Side-chain changes in a minibinder against a GNAT family N-acetyltransferase

The target is a GNAT family N-acetyltransferase from Pseudomonadota.

Target sequence: MAAVKEQTSIQIRSAIQADYEGLLALDTVASQEPERALQIQGWIQKSQCYVAEREGILLGYGVLNYHFFGHGFVEMLMVGESGRGQGIGSALLRYFRQISQTEKLFSSTNQSNQAMHGMFQKLGFRRSGVIENLDEGDPEIVYVSLANTEPEA

Starting binder sequence: MRSLSDEEFDRLFRRYLEFASPEAQRKVAELEARGANLQYVMGLPNPDPEAGEAYFLLTDLDTGEELEFYATAPKQ

Predicted starting complex, target first:
């Protein structure tokens, strides 16, 4: 018997202050690090935070700003347990590529974070550099993509 | 911008689809007509969700096929 698929509609939107508590619950680092909770609040206030949600349930969030030499930079992607296995991280990254005000969109991850390397590569991001000495023994790998790619109909 | 109900999501999706390219409209119709198991992602403009450039990504959850497009609706 086929069922109506009402639970497949995902909205990506700017985060608002009302989302704050939900984002704290979603971001497992925030429960252990007060600095992360402050970062989330700041990202919302500066209009840099975007959420993916389904019928009011937050599935994940991402942060886009322009502090990397004036280019778009995806500073955070976090997918909550309710959003796992649904391509939420990829959807947010694709959304940022589409809305970025700059042609080049950068992001980065630690060398050890194989899941993020896979996601960047799958979406056509190219390695652009390495930043040593942020974390001992685990350098930050920088990736770049062209945000203004082929037109889509 | 606030969370959308299913009804509001569908209304806005159908509104923006009317302003999408004929090719995007045809591809959406093909996916829906064959009964694909679709995930709909919609990013609406701010502050007015009724006007501006909206982003869309449809994914066939069974095959991985994706359709990505945008559409711009005029102010009312």
């Amino acid at each position: 018997m086929a069922a109506v698929k009402e639970q497949t509609s995902i909205q990506i939107r700017s985060a608002i202050q009302a989302d704050y508590e939900g984002l704290l619950a979603l971001d497992t680092v925030a429960s252990q690090e007060p600095e992360r909770a402050l970062q989330i609040q700041g990202w919302i206030q500066k209009s840099q935070c975007y959420v993916a949600e389904r019928e009011g349930i937050l599935l994940g969030y991402g942060v886009l700003n322009y502090h990397f030499f004036g280019h778009g930079f995806v500073e955070m992607l976090m997918v909550g347990e309710s959003g796992r296995g649904q391509g939420i991280g990829s959807a947010l990254l694709r959304y940022f590529r589409q809305i970025s005000q700059t042609e080049k969109l950068f992001s980065s991850t630690n060398q050890s974070n194989q899941a993020m390397h896979g996601m960047f590569q799958k979406l056509g991001f190219r390695r652009s550099g390495v930043i040593e000495n942020l974390d001992e023994g685990d350098p930050e790998i920088v990736y770049v993509s062209l945000a203004n790619t082929e037109p889509e109909a | 911008m606030r969370s959308l109900s299913d009804e509001e999501f569908d209304r806005l999706f159908r509104r923006y689809l009317e302003f999408a390219s004929p090719e995007a409209q045809r591809k959406v119709a093909e996916l829906e007509a064959r009964g694909a198991n679709l995930q709909y992602v919609m990013g609406l403009p701010n502050p007015d969700p009724e006007a501006g450039e909206a982003y869309f990504l449809l994914t066939d959850l069974d095959t991985g096929e994706e359709l990505e497009f945008y559409a711009t609706a005029p102010k009312q």

Every structure and binding outcome described here is a computational prediction, not a measurement.

Step 1 makes three changes, M42A, E66K and E68D, to the starting binder, which serves as the reference until a variant outranks it. Predicted affinity falls sharply. In the reference, M42 on the binder's first strand forms backbone hydrogen bonds with target I10 and I12. On the third strand, E66 forms a salt bridge with target R94, while E68 only grazes target R94 and E152. The variant cannot be placed reliably on the target. Alanine may weaken the strand and lysine may repel R94, but their effects cannot be separated here.

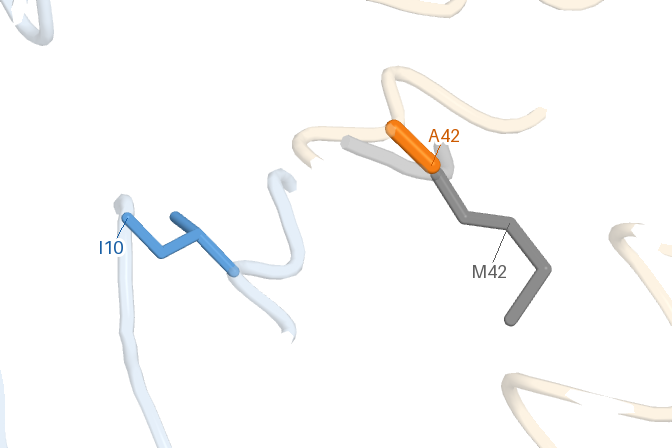
M42A beside target I10, with the old side chain in gray, the new one in orange and the target in blue. Here and below, any dashes link polar atoms that lie close in one sampled model; the text follows the consensus of the predictions, so the two can differ.

Step 2 tries M42S alone, which is predicted to destabilize the complex severely. No dependable binding arrangement emerges. The hydrogen bonds to target I10 and I12 use backbone atoms that serine also has, so the effect is probably indirect. A small polar side chain may support the strand less well than the long, nonpolar methionine.

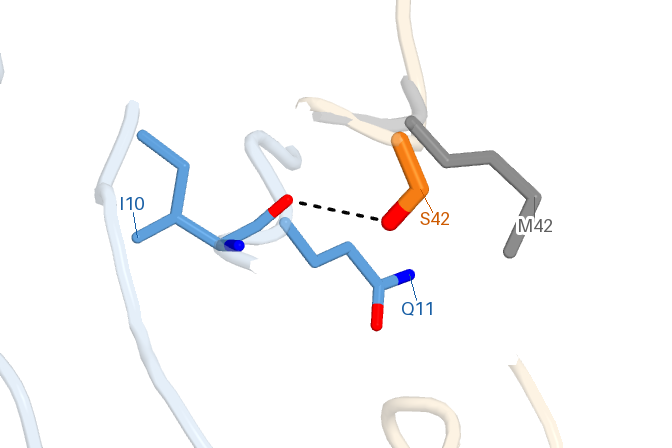
M42S with target I10 and Q11.

In step 3, Q39D on the first strand is expected to hurt binding badly. The reference glutamine rests against target I10 and hydrogen bonds to the backbone of target Q86, whereas the variant has no well-defined position on the target. Aspartate is shorter, is charged and has no side-chain hydrogen bond donor, so it plausibly serves neither role.

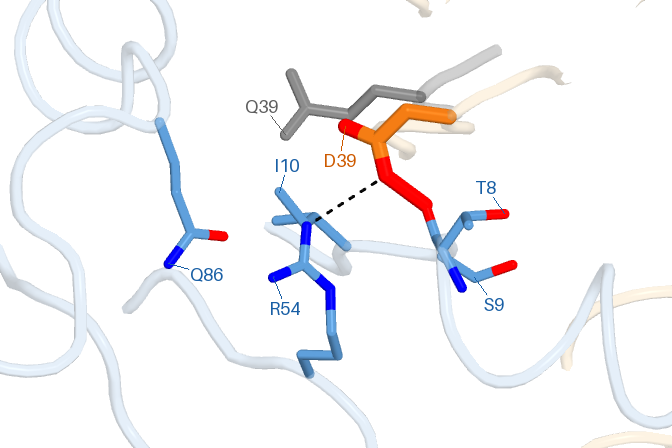
Q39D among target T8, S9, I10, R54 and Q86.

Step 4 puts Y55R on the second strand, and predicted affinity hardly moves. Like tyrosine, arginine lies against Y95 and Q98 on a target helix, and it adds a hydrogen bond to the Q98 backbone. Binder E66 also settles against target R94. Arginine's long chain and flat tip seem able to stand in for the ring, but with no advantage, so Y55 stays.

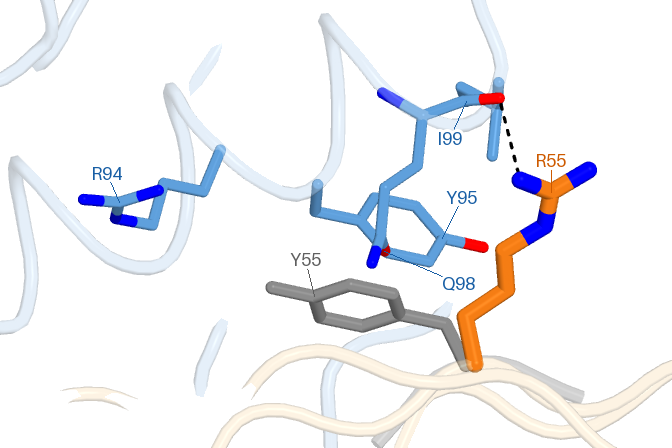
Y55R with target R94, Y95, Q98 and I99.

Step 5, S3H in the binder's N-terminal loop, leaves predicted binding about the same. Histidine keeps serine's hydrogen bond to target E53, leans on target E53, E55 and G56, and hydrogen bonds to the G56 backbone. Meanwhile, binder D6 loses its packing against target E55. The added contacts bring no net benefit, and S3 is retained.

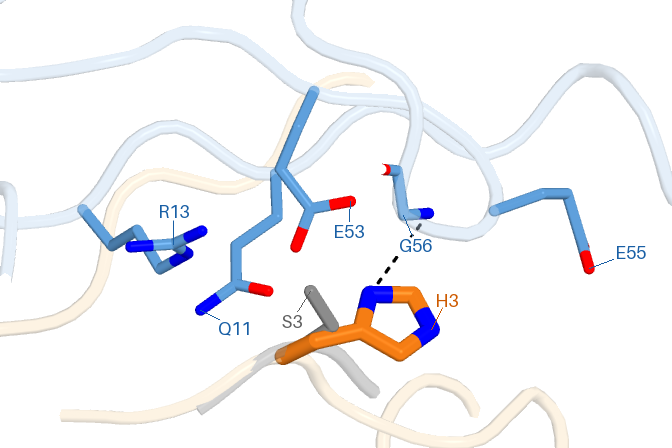
S3H near target Q11, R13, E53, E55 and G56.

Step 6 combines R2N, F9Y and M42Q, and is predicted to diminish binding greatly. In the reference, loop residue R2 brushes target Q11 and R13, F9 on the first helix covers target S9, I10 and Q11, and M42 pairs with that same target strand. The variant yields no trustworthy complex. Step 2 makes the loss of methionine a suspect, though the new hydroxyl at position 9 or the loss of arginine could contribute.

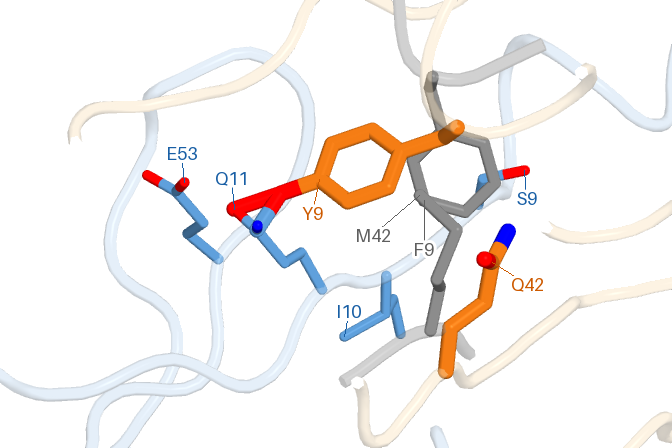
F9Y and M42Q with target S9, I10, Q11 and E53.

With L4F, N46Y and Y55T in step 7, predicted affinity falls. In the reference's loops, L4 sits against target Q11 and N46 hydrogen bonds to target S14, while strand residue Y55 meets target Y95 and Q98. The variant's placement is uncertain. Two new rings might crowd the target strand, and threonine might be too short to reach the target helix, but neither idea is tested separately.

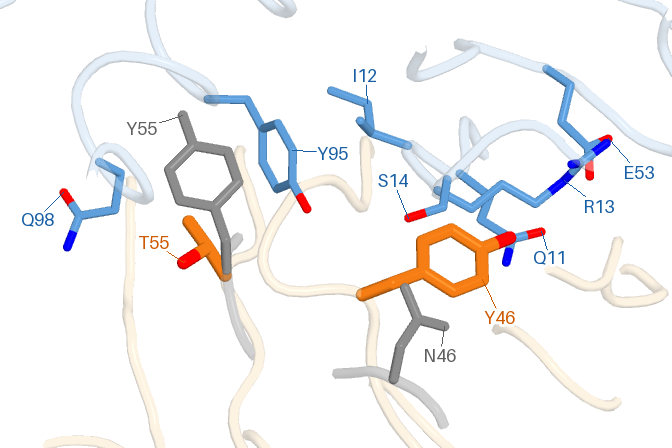
N46Y and Y55T, with the variant laid onto the earlier design's pose, near target Q11 to S14, E53, Y95 and Q98.

Step 8 makes E66Q, which is expected neither to help nor to hurt. Removing the charge reduces the salt bridge with target R94 to a glancing contact. Binder Y55 now reaches R94, while binder D6 loses its packing on target E55 and binder L38 loses a backbone hydrogen bond to target T8. The salt bridge appears dispensable, but the reference keeps E66.

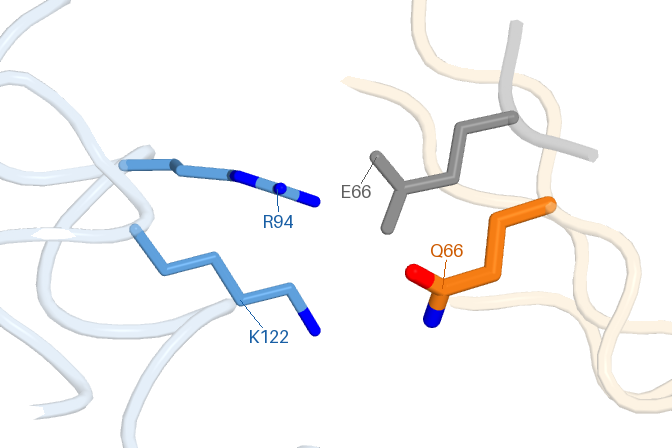
E66Q beside target R94 and K122.

In step 9, E68K leaves the predicted stability of the complex essentially unchanged. Glutamate only skims target R94 and E152, and lysine only skims target Q98 and E152. Elsewhere, binder D6 gains a salt bridge with target R54, and binder E66 packs against target R94. Position 68 seems peripheral enough in this reference to tolerate a reversed charge. The change is not kept.

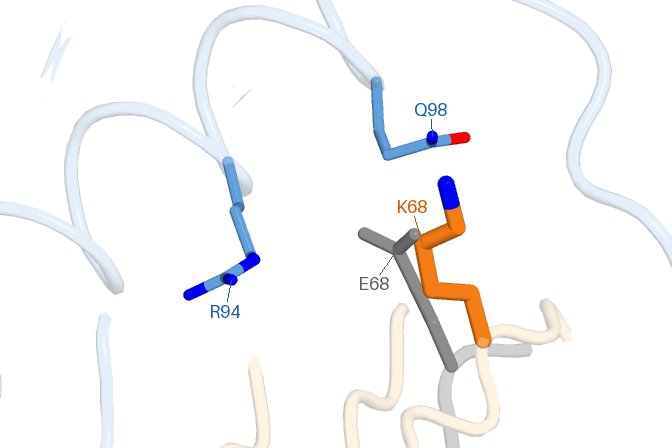
E68K with target R94 and Q98.

Step 10 introduces G43Y on the first strand and is predicted to destabilize the complex. Glycine makes only faint contact with target I12 and Y95, and the tyrosine variant cannot be positioned with confidence. A faint contact need not mean there is room to fill: the ring may not fit between the target's strand and helix, or the binder may need glycine's backbone flexibility.

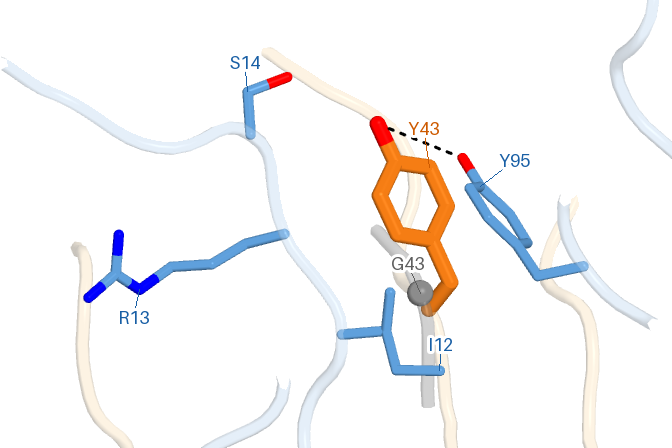
G43Y near target I12, R13, S14 and Y95.

Step 11 makes Y70T on the third strand, and predicted affinity rises sharply. Tyrosine scarcely engages target Q98 and E152, whereas threonine nestles against Q98. Farther away, binder R2 gains a backbone hydrogen bond to target Q11, although binder R14 comes near the similarly charged target K5. Threonine suits strands, and removing the bulky ring may let the whole binder seat better. This variant becomes the reference.

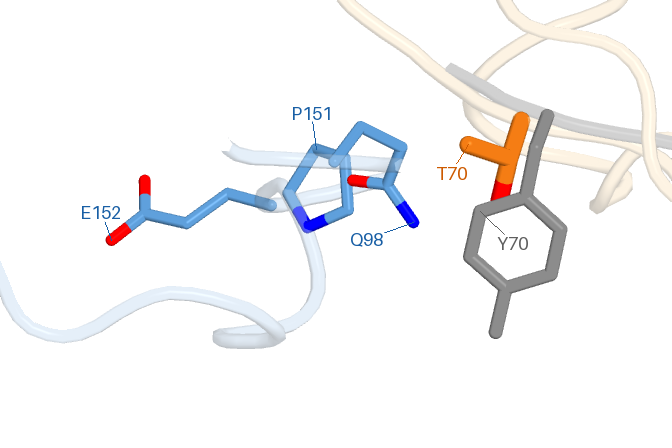
Y70T with target Q98, P151 and E152.

Step 12 adds the loop change N46D, which is predicted to boost binding. Both residues hydrogen bond to target S14, but a carboxylate can be a stronger acceptor than an amide of similar size. The close approach of binder R14 to target K5 also disappears. Either could explain the gain, and D46 joins T70 in the reference.

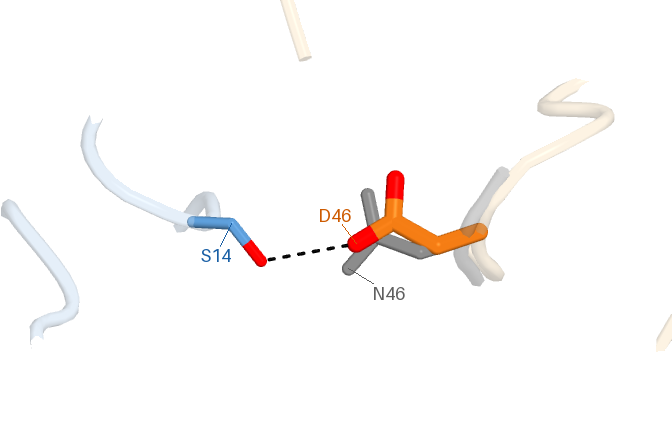
N46D beside target S14.

In step 13, T70H is expected to hurt binding. Histidine still lies against target Q98, and it also contacts target P151 and hydrogen bonds to its backbone. Binder Y55, however, loses its packing against target R94. Taken with the earlier tyrosine, this suggests that a ring at position 70 disturbs the fit even when it makes contacts of its own. T70 stays.

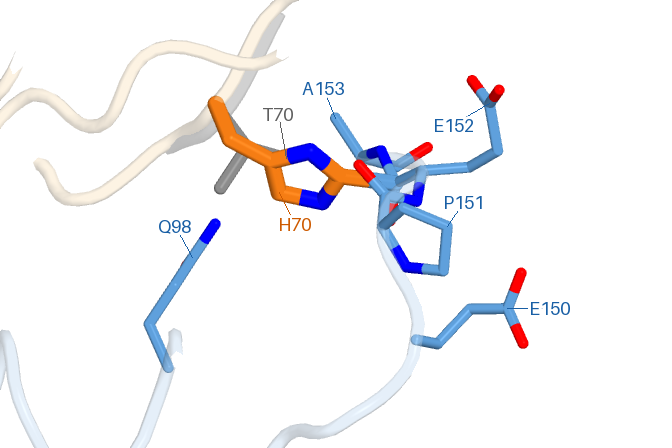
T70H with target Q98 and E150 to A153.

Step 14 brings together F9M, Y40I and L44F, which are predicted to stabilize the complex. Binder M9 keeps the contacts with target S9 and Q11 but not I10. On the first strand, I40 preserves the backbone pairing with target T8 and I10 and adds packing against target Q7. In the following loop, L44 grazes target I12 and Y95, and F44 grazes only I12.

The pairing also lengthens: binder L38 now bonds backbone to backbone with target E6 and T8, and binder M1 does so with target S14. Binder Y55 loses contact with target R94. Isoleucine's preference for strands could encourage the longer pairing, but no single change can take the credit. All three enter the reference.

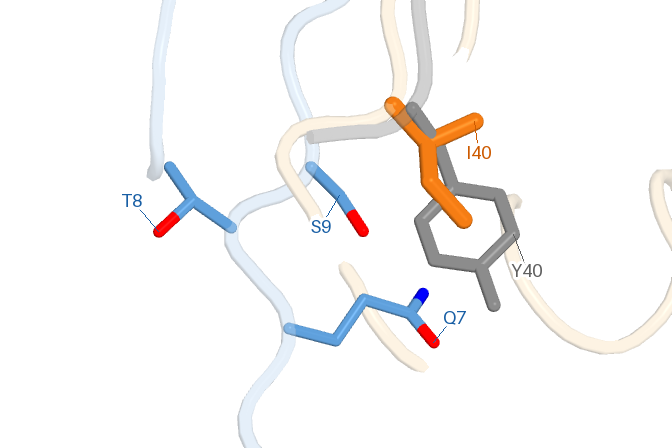
Y40I alongside target Q7, T8 and S9.

With D10Y, E66Q and T70I in step 15, predicted affinity holds steady. Position 10 on the first helix hardly reaches target Q7 with either side chain. Q66 replaces the salt bridge to target R94 with a hydrogen bond, and I70 meets target Q98 as threonine does. This agrees with step 8 and suggests that position 70 needs no hydroxyl, although the effects could offset one another. None is carried forward.

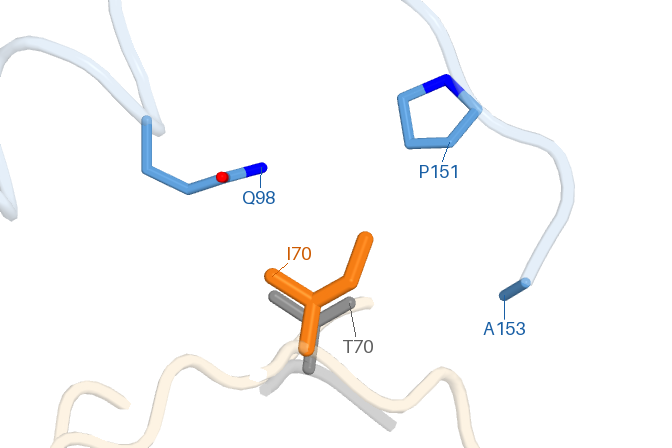
T70I with target Q98, P151 and A153.

Step 16 combines M1N, M9S and E68W, and predicted affinity falls steeply. Binder M1 lies against target R13 and makes backbone hydrogen bonds with R13 and S14, but N1 holds no steady contact. Binder M9 covers target S9 and Q11, while its serine replacement only brushes Q11. E68, which forms a salt bridge with target R94 in this reference, gives way to a tryptophan against target Q98. Binder D6 gains packing on target E55. Losing both methionines' contacts with the target strand is a plausible cause, though the lost salt bridge may also matter. The reference stands.

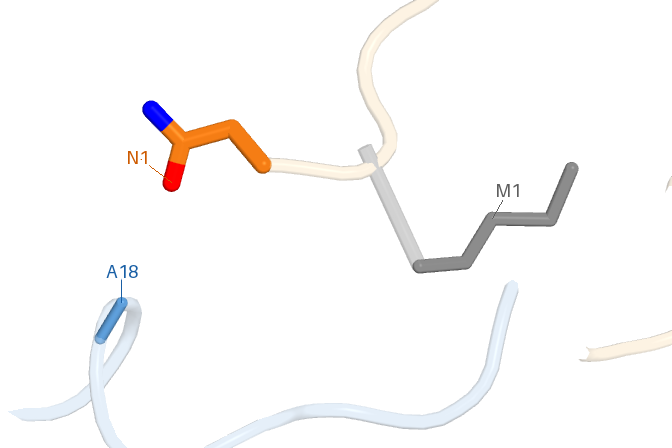
M1N and target A18, with the old binder laid onto the new pose.

Step 17 tries I40M, with no appreciable effect on predicted binding. Methionine reproduces both the packing against target Q7 and the backbone hydrogen bonds with target T8 and I10. Isoleucine's branched shape therefore seems unnecessary for holding this pairing, but with nothing gained, I40 remains.

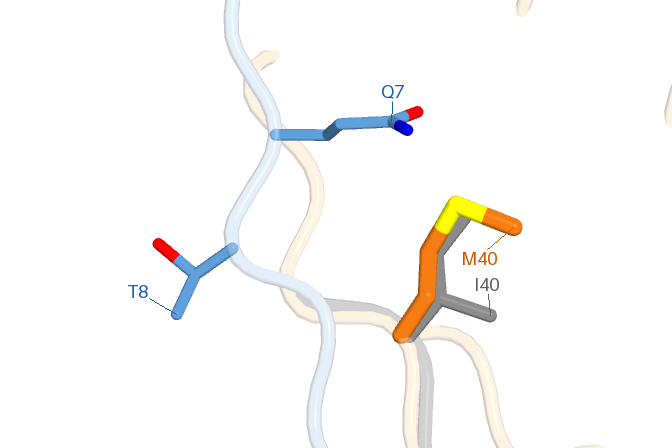
I40M beside target Q7 and T8.

In step 18, T70S is expected to make little difference. Serine largely gives up the contact with target Q98, while the binder's own E53 gains a hydrogen bond to that residue. The new bond may compensate, or the gain in step 11 may owe more to removing tyrosine than to threonine's packing. The reference keeps T70.

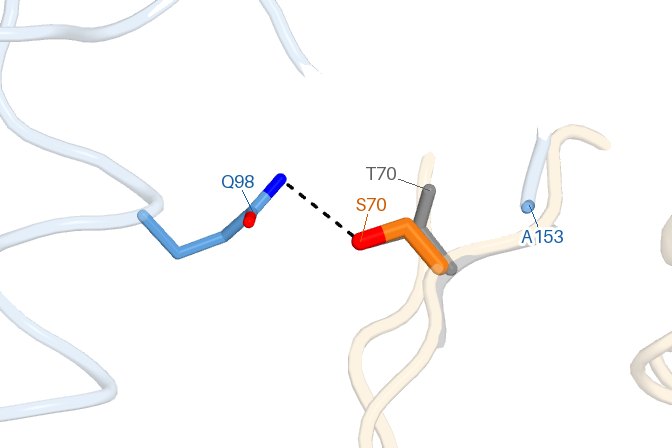
T70S with target Q98 and A153.

The best design overall is the reference from step 14. It carries F9M, Y40I, L44F, N46D and Y70T, its interface is modelled with confidence, and its predicted binding is far better than that of the start.

Final binder sequence: MRSLSDEEMDRLFRRYLEFASPEAQRKVAELEARGANLQIVMGFPDPDPEAGEAYFLLTDLDTGEELEFTATAPKQ

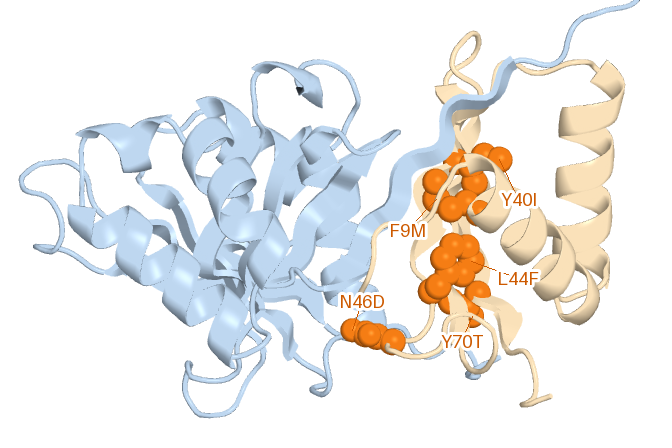
The whole final complex, with the target in pale blue, the binder in pale orange and the side chains that differ from the start as orange spheres.

Against this target, the predictions favor a binder that pairs its backbone along the target strand from E6 to S14. Binder L38, I40 and M42 supply most of that pairing, and M1, R2 and L4 add backbone hydrogen bonds toward the S14 end. The favored side chains here are methionine at 42, isoleucine or methionine at 40, and glutamine at 39 to reach target I10 and Q86. Nonpolar M1, L4, M9 and V41 cover the target strand, though their individual contributions are not isolated. Aspartate at 46 is preferred over asparagine as a partner for target S14.

Against the target helix bearing R94, Y95 and Q98, the predictions favor threonine or serine at binder position 70, with isoleucine apparently tolerated, and accept tyrosine or arginine at 55. Binder L57, E66 and E68 meet target R94, although the charge at 66 appears optional.

The predictions disfavor rings at binder position 70, tyrosine in place of G43, aspartate at 39 and serine at 42. They also disfavor the combinations that replace M42 or put small polar residues at both 1 and 9. Extra contacts at the rim, such as those from histidine at 3 or 70, bring no predicted gain on their own.